# Minibinder variants against a plasmid pRiA4b Orf3-like domain

The target is a plasmid pRiA4b Orf3-like domain-containing protein from a Bacteroidota bacterium.

Target sequence: MIYTFRLISTEADDFVRDMEIGAGNSFLTFHTGIQKALRYDPSQLASFFLCDNEWNRLKEITLLDMYGEEKMHTLTMQEAIISHYVSSKGDKLQYLFDFFSDRALFIELVDTEPAGDPLAPPFVIREKGIPPQQIVMDVLSGDVQDFAETDNDDDIDDEDLLIDPDDLERL

Starting binder: SRRLSREELLRMRRIQFAMQFNTRLRRLLRRSDGPPDRELAERAFERAVEEFESSEYGEFVDFARENADTIVTVILAQ

Computed backbone of the complex, before any changes:
Amino acid sequence: MIYTFRLISTEADDFVRDMEIGAGNSFLTFHTGIQKALRYDPSQLASFFLCDNEWNRLKEITLLDMYGEEKMHTLTMQEAIISHYVSSKGDKLQYLFDFFSDRALFIELVDTEPAGDPLAPPFVIREKGIPPQQIVMDVLSGDVQDFAETDNDDDIDDEDLLIDPDDLERL
Amino acid sequence: SRRLSREELLRMRRIQFAMQFNTRLRRLLRRSDGPPDRELAERAFERAVEEFESSEYGEFVDFARENADTIVTVILAQ
Repeated sequence: MIYTFRLISTEADDFVRDMEIGAGNSFLTFHTGIQKALRYDPSQLASFFLCDNEWNRLKEITLLDMYGEEKMHTLTMQEAIISHYVSSKGDKLQYLFDFFSDRALFIELVDTEPAGDPLAPPFVIREKGIPPQQIVMDVLSGDVQDFAETDNDDDIDDEDLLIDPDDLERL
Repeated sequence: SRRLSREELLRMRRIQFAMQFNTRLRRLLRRSDGPPDRELAERAFERAVEEFESSEYGEFVDFARENADTIVTVILAQ
């Protein structure tokens, strides 16, 4: 079975991608397909959300296992098979590609084809517009970035991204 | 402007670490001539772990190891 997903953005009205993928693939394969199709930096993190018909976020599917000290099981993209969570035309997902500004793509299952390889790799069949920028320059809100490699590349690592009320020296 | 819980703060720090770790891993692989294979990527992964283990991020190297297969897979998929 082959699924066709439509990717749209609230940031770029002209942006559309229709992507075919075998329904037996993991969300990790879907993620790498999106990253490749949009030319996103693979060092960045992302999550999928299963959504209801009103685009409310329900279940998160994380790229990395964010297992905390609590015994909460984290559903990961590597574990999650697309057809186990998505089965009906109109089923909705979000793809969160910017955790700190809460920026996401909106994804809908628009077609299913019963014939075809359930492990068919991602393939873009419709392409319109320019994708939203994965990384936006932050002029005022602090150093929430994977950094443009311009002016403060060396020691901007983790400490510039952490919110720590006791870290006054760095200001 | 609510205060972050301990779990939310830890999650944010893990995200920040992972982005730095993945950036370093990509740079190590770009120094390798030609397209990287899985064996090369796994060696670069261990090199990045060694570098971070002695850094202020030392507490996160086990988190990186727990996600090694995913991290290597994503980096190779470009």

Every structure and outcome here is a computed prediction, with no lab measurement behind it.

Variant 1. Changing binder Tyr57 to Arg in a loop and Asn67 to Phe in helix 3 scores far below the starting design, which stays the reference. No reliable pose emerges. Asn67 lies against target Leu64 and hydrogen-bonds to the target's Asp65 backbone, a bond Phe's side chain cannot make. Tyr57 has no steady contact, but its loss may matter too.

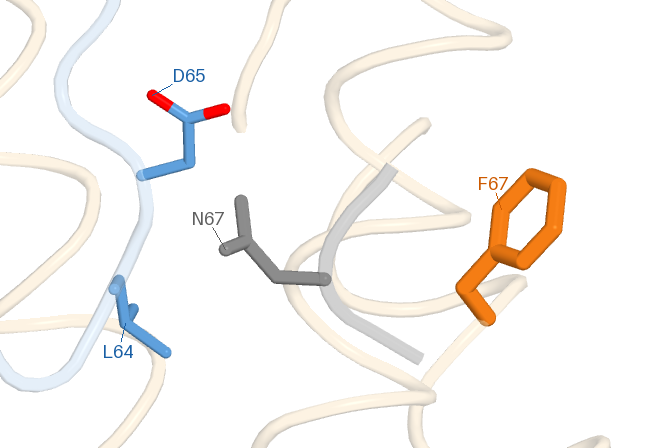
Asn67 to Phe overlaid on the reference pose near target Leu64 and Asp65, with the old side chain gray, the new one orange and target residues blue. These views use one predicted model apiece and draw its polar contacts as dashes; a bond that most other predictions lack is treated as absent in the text.

Variant 2. Gln20 to Tyr in helix 1, with Gln78 to Leu at the C-terminus, ranks lower than the reference. Tyr20 leans more fully on target Leu161, and Leu78 adds target Gln35 and Lys36 to its Pro42 contact, while binder Thr73 leaves target Leu28. The added packing does not pay off overall.

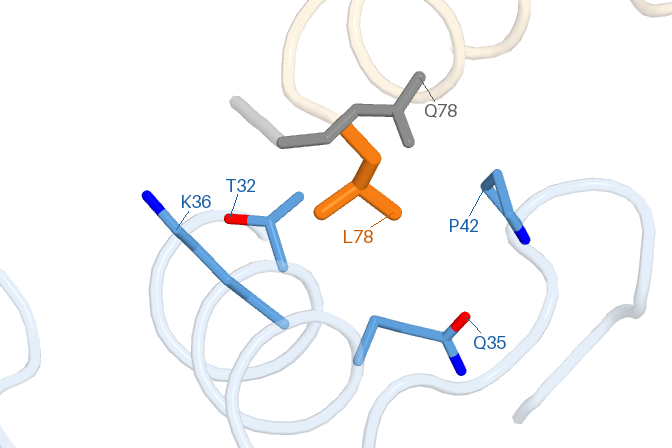
Gln78 to Leu beside target Gln35, Lys36 and Pro42.

Variant 3. Arg13 to Gln and Ala18 to Val, both in helix 1, are predicted to impair binding severely. Position 13 makes no steady contact either way. Val18 keeps target Leu45 and reaches target Leu64, but the binder shifts, losing its Met12 contact and Asn67 hydrogen bond. Branched Val may be too bulky here.

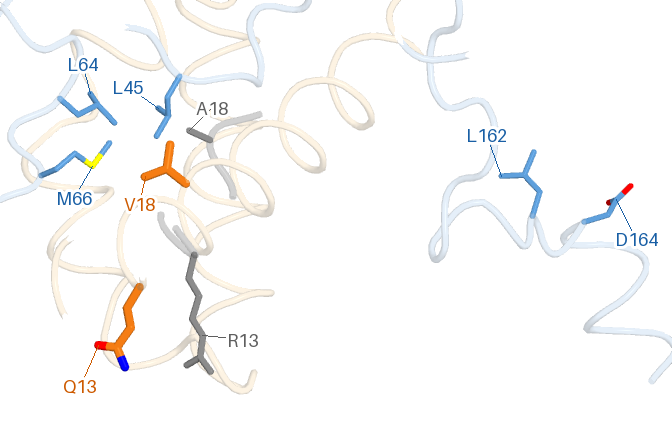
Ala18 to Val and Arg13 to Gln, with target Leu45, Leu64 and Met66.

Variant 4. With Arg14 to Ser in helix 1 and Gln78 to Glu, the binder ranks far lower and has no dependable pose. Arg14 only grazes the target's Met66 to Gly68 loop. Glu78 would bring negative charge near target Pro42, perhaps unwelcome on this acidic protein.

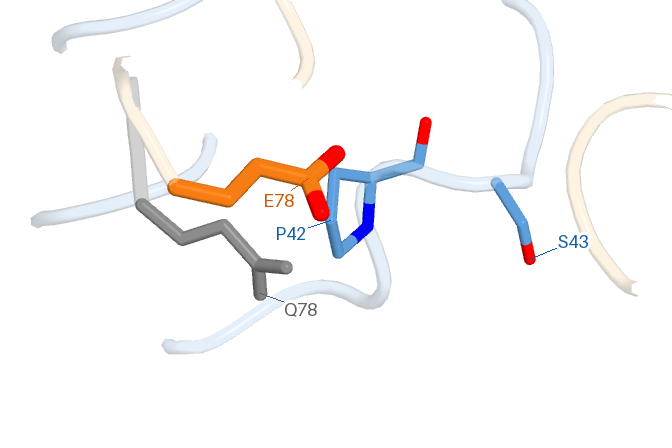
Gln78 to Glu overlaid on the reference pose near target Pro42 and Ser43.

Variant 5. Arg26 to Leu in helix 1 and Phe63 to Leu in helix 3 are predicted to be tolerated, scoring about level with the reference, which stays. Leu26 gives up a salt bridge to target Asp41 but rests on target Pro42 and Ser43. Leu63 keeps target Met66 and loses Leu64. The shifted binder gains contacts with target Arg170, which may offset the losses.

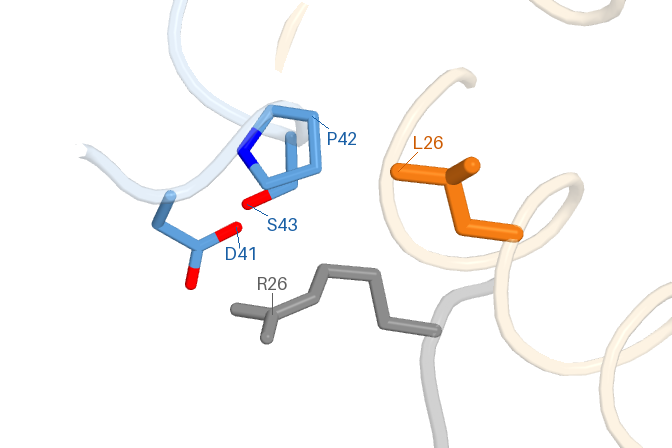
Arg26 to Leu beside target Asp41, Pro42 and Ser43.

Variant 6. Gln20 to Met, paired with Glu56 to Asp in a loop, is predicted to be very damaging, and no credible pose forms. Gln20 only brushes target Leu161 and Glu56 has no steady partner, so the contacts do not explain this.

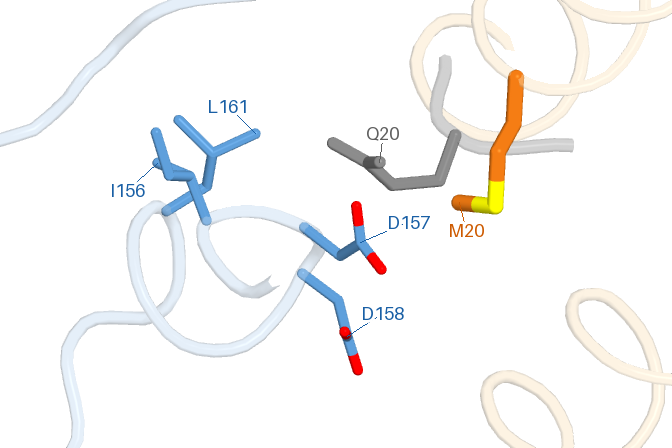
Gln20 to Met overlaid on the reference pose near target Asp158 and Leu161.

Variant 7. Gln16 to Glu in helix 1 and Ile75 to Lys in helix 3 score far below the reference, leaving the pose uncertain. Gln16 rests on Leu161 in the target's acidic tail, which could repel Glu. Lys75 would put a charge where nonpolar Ile skims target Pro42.

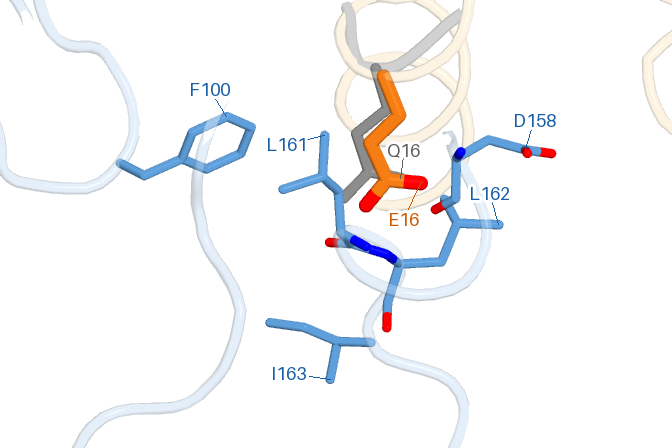
Gln16 to Glu overlaid on the reference pose near target Asp158, Leu161 and Leu162.

Variant 8. A binder with Glu56 to Tyr and, in helix 3, Asp69 to Leu is predicted to bind much more weakly. Position 56 stays off the target. Leu69 still touches target Gln78 but cannot hydrogen-bond to it as Asp does, a plausible cost. Binder Phe63 also loses target Met66.

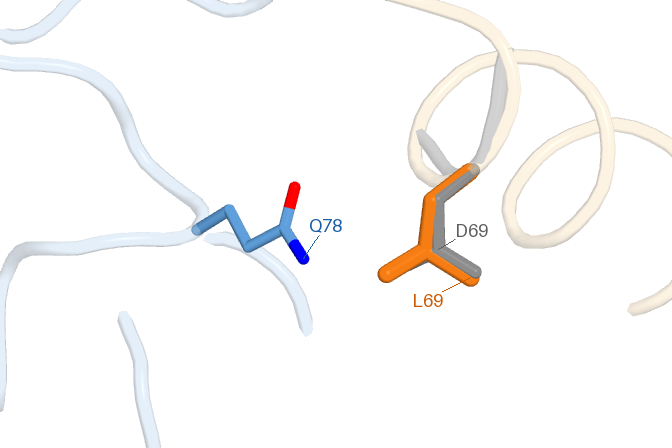
Asp69 to Leu beside target Gln78, with the old binder overlaid on the new pose.

Variant 9. Met12 to Gln in helix 1, together with Ile75 to Thr, ranks lower. Met12's contact with target Phe100 disappears, as does Ile75's light touch on target Pro42, and the pose moves. Both changes make a nonpolar side chain polar, which probably suits these rings less well.

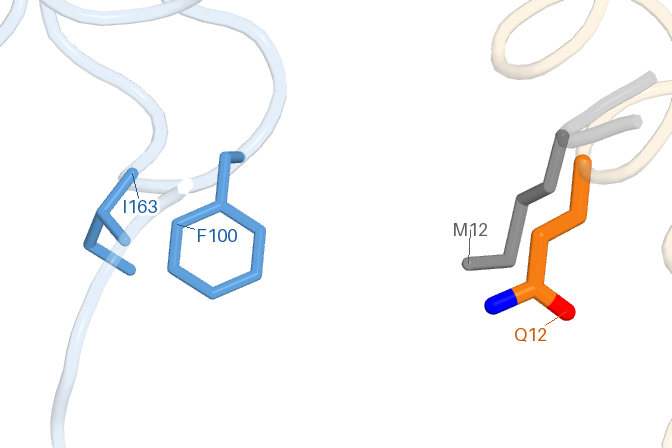
Met12 to Gln near target Phe100 and Ile163.

Variant 10. Glu56 to Asp with Thr73 to Gly in helix 3 is predicted to impair binding greatly. Asp56 has no steady contact, and Gly73 loses Thr's contact with target Leu28. The shifted binder also loses Asp69's hydrogen bond. Gly may loosen the helix, though Asp56 is shared with variant 6 and could contribute.

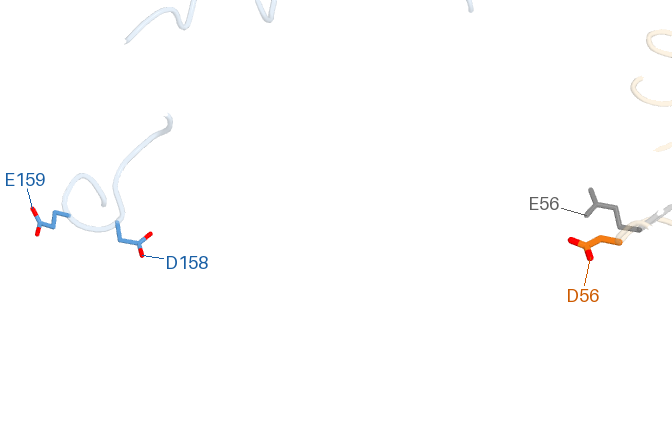
Glu56 to Asp with target Asp158 and Glu159.

Variant 11. Tyr57 to Glu and Phe63 to Tyr rank far lower, with no trustworthy pose. Phe63 sits on target Leu64 and Met66, a greasy patch where Tyr's hydroxyl might lack a partner. As in variant 1, Tyr57 is also gone, so the cause is ambiguous.

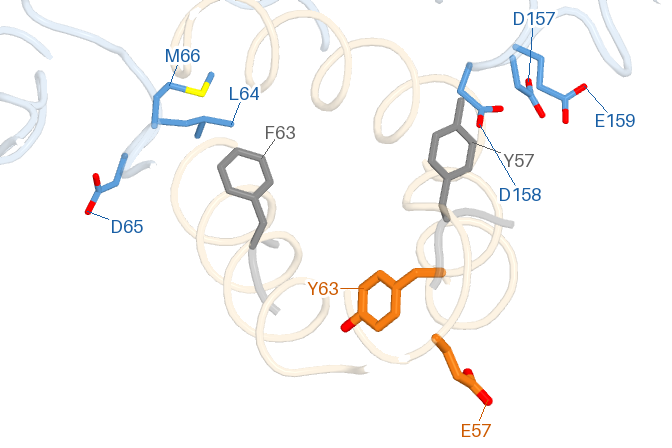
Phe63 to Tyr and Tyr57 to Glu overlaid on the reference pose, with target Leu64, Met66 and Asp158.

Variant 12. Thr23 to Asn in helix 1 and Tyr57 to Lys score far below the reference, again without a settled pose. Thr23 only grazes target Ser43, so the contacts explain little. Every replacement of Tyr57 so far is charged and accompanies a lost pose, hinting that the ring supports the binder's own fold.

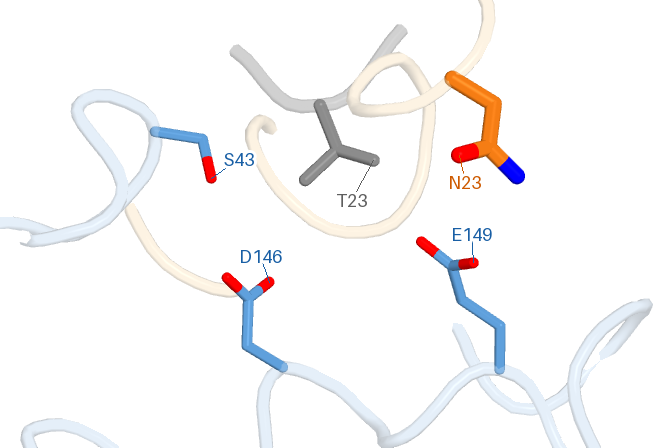
Thr23 to Asn overlaid on the reference pose near target Ser43 and Asp146.

Variant 13. Gln16 to Ala and Gln20 to Ala leave predicted binding about the same, and the reference stays. Both positions lose target Leu161, while binder Ile75 settles onto target Pro42 as the pose shifts. These contacts with the target's tail appear dispensable.

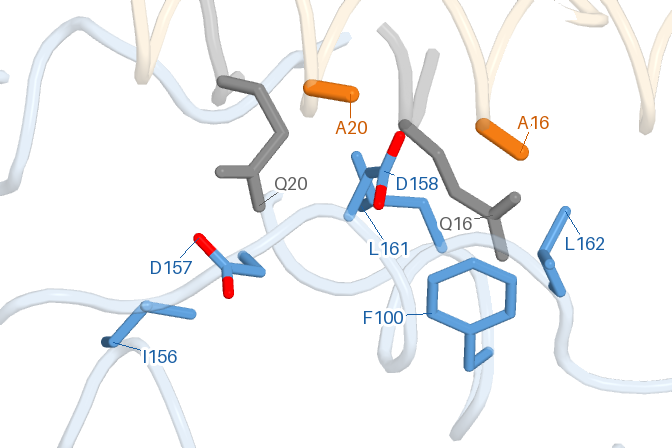
Gln16 to Ala and Gln20 to Ala near target Asp158, Leu161 and Leu162.

Variant 14. Gln20 to Asp and Thr23 to Ser score above the reference, and both carry forward into the new one. Asp20 has no steady contact, while Ser23 turns a glancing touch into a hydrogen bond with target Ser43. The pose shifts, and binder Ala77's backbone gains a hydrogen bond to target Lys36. These bonds may account for the gain, although neither change is tested alone.

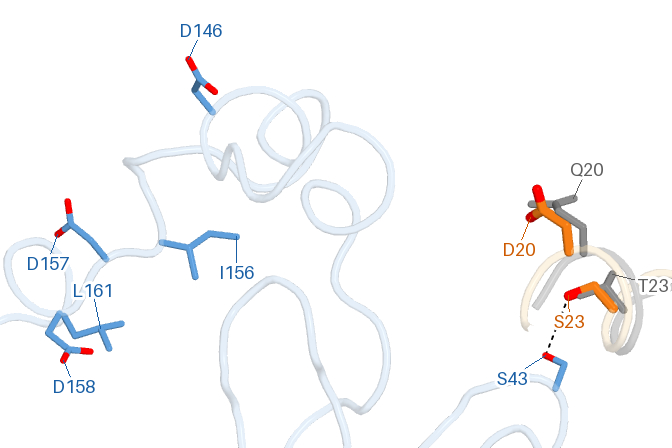
Thr23 to Ser and Gln20 to Asp, with target Ser43, Asp158 and Leu161.

Variant 15. Arg11 to Gln in helix 1 and Glu66 to Arg in helix 3 are predicted to impair binding. Neutral Gln11 loses the salt bridge to target Glu60 and only skims target Met66 and Tyr67. Arg66 moves closer to target Gly68 and hydrogen-bonds to the target's Asp65 backbone, apparently too little to compensate.

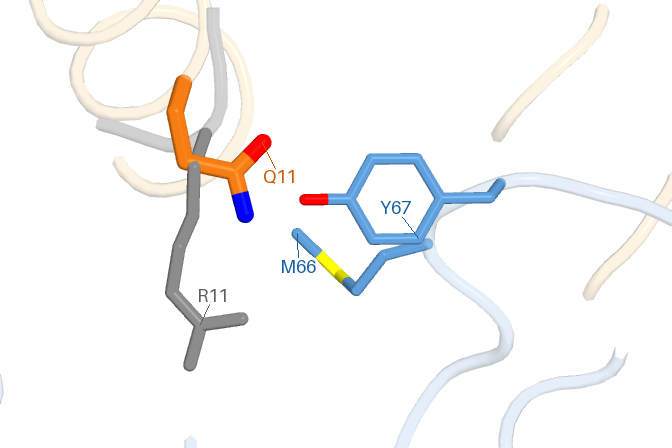
Arg11 to Gln near target Met66 and Tyr67, with the old binder overlaid on the new pose.

Variant 16. With Arg26 to Leu and Ile75 to Leu, the binder is predicted to bind more tightly and becomes the reference. The salt bridge to target Asp41 goes, and both leucines rest on target Pro42, whose ring suits nonpolar neighbours. A shift brings binder Arg14, Phe63 and Glu66 against target Tyr67, which may help. Leu26 also appears in the unchanged result of variant 5, so its own share is unclear.

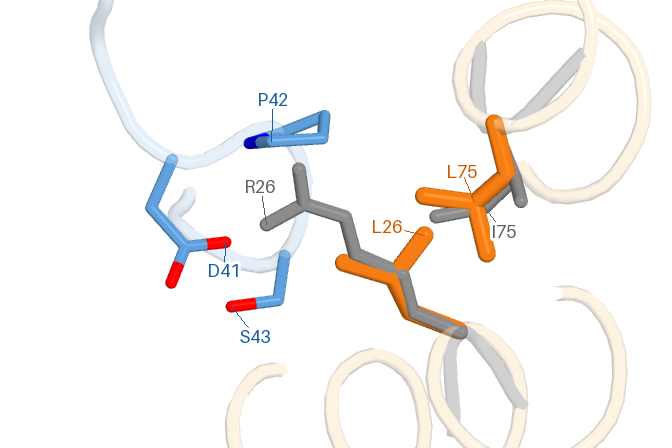
Arg26 to Leu and Ile75 to Leu near target Asp41, Pro42 and Ser43, with the old binder overlaid on the new pose.

Variant 17. Asn67 to Tyr and Gln78 to Trp rank far lower. The new Tyr keeps Asn's contacts with target Leu64 and Asp65, including the backbone hydrogen bond. Trp78 stays on target Pro42 but drops the reference's hydrogen bond to target Gln35. The large rings may displace the binder, whose Arg11 loses target Glu60 and whose Arg14 loses target Tyr67.

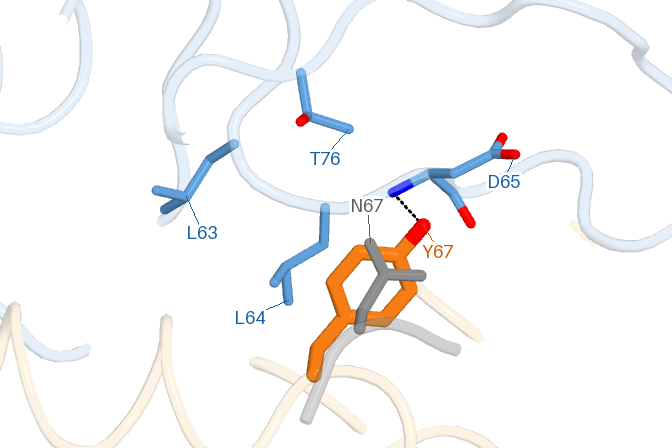
Asn67 to Tyr beside target Leu63, Leu64 and Asp65.

The best design is variant 16, carrying Gln20 to Asp, Thr23 to Ser, Arg26 to Leu and Ile75 to Leu. It ranks far above the start, with a confidently predicted interface.

Final binder: SRRLSREELLRMRRIQFAMDFNSRLLRLLRRSDGPPDRELAERAFERAVEEFESSEYGEFVDFARENADTIVTVLLAQ

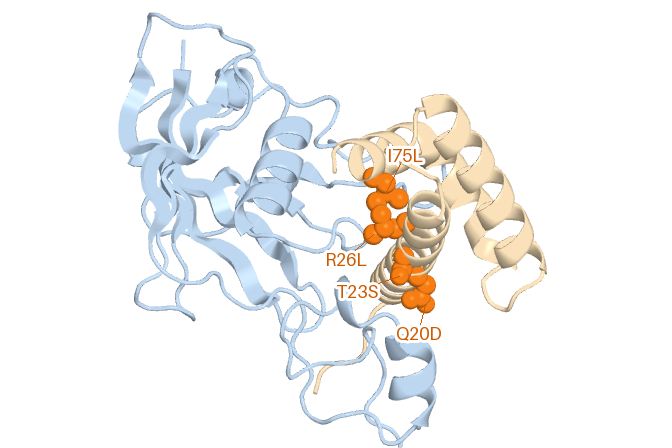
The final complex, with the target pale blue, the binder pale orange and the side chains that differ from the start as orange spheres.

The predictions favor a nonpolar core. In helix 1, binder Met12, Ile15, a small Ala18 and Met19 cover target Leu45, Phe99 and Phe100. In helix 3, Phe63 meets target Leu64, Met66 and Tyr67, and Val74 meets target Leu28 and Thr32. Leu26 and Leu75 both rest on target Pro42.

Around this core they favor matched polar groups. Binder Arg11 and Glu66 form salt bridges with target Glu60 and Lys71. Binder Arg14, Asn22 and Asn67 hydrogen-bond to the target backbone, Asp69 and Thr70 to target Gln78, and binder Gln78 to target Gln35. Ser23 is retained, though its hydrogen bond is not among the final contacts. Packing on the target's tail and the salt bridge to its Asp41 look optional.

Because changes come in pairs, the cautions are tentative. The predictions disfavor aromatic rings at binder position 67, polar side chains at 12 and 75, Val at 18, Gly at 73, and the tested replacements of Arg11, Asp69 and Gln78. They also favor keeping binder Glu56 and Tyr57, although neither steadily touches the target.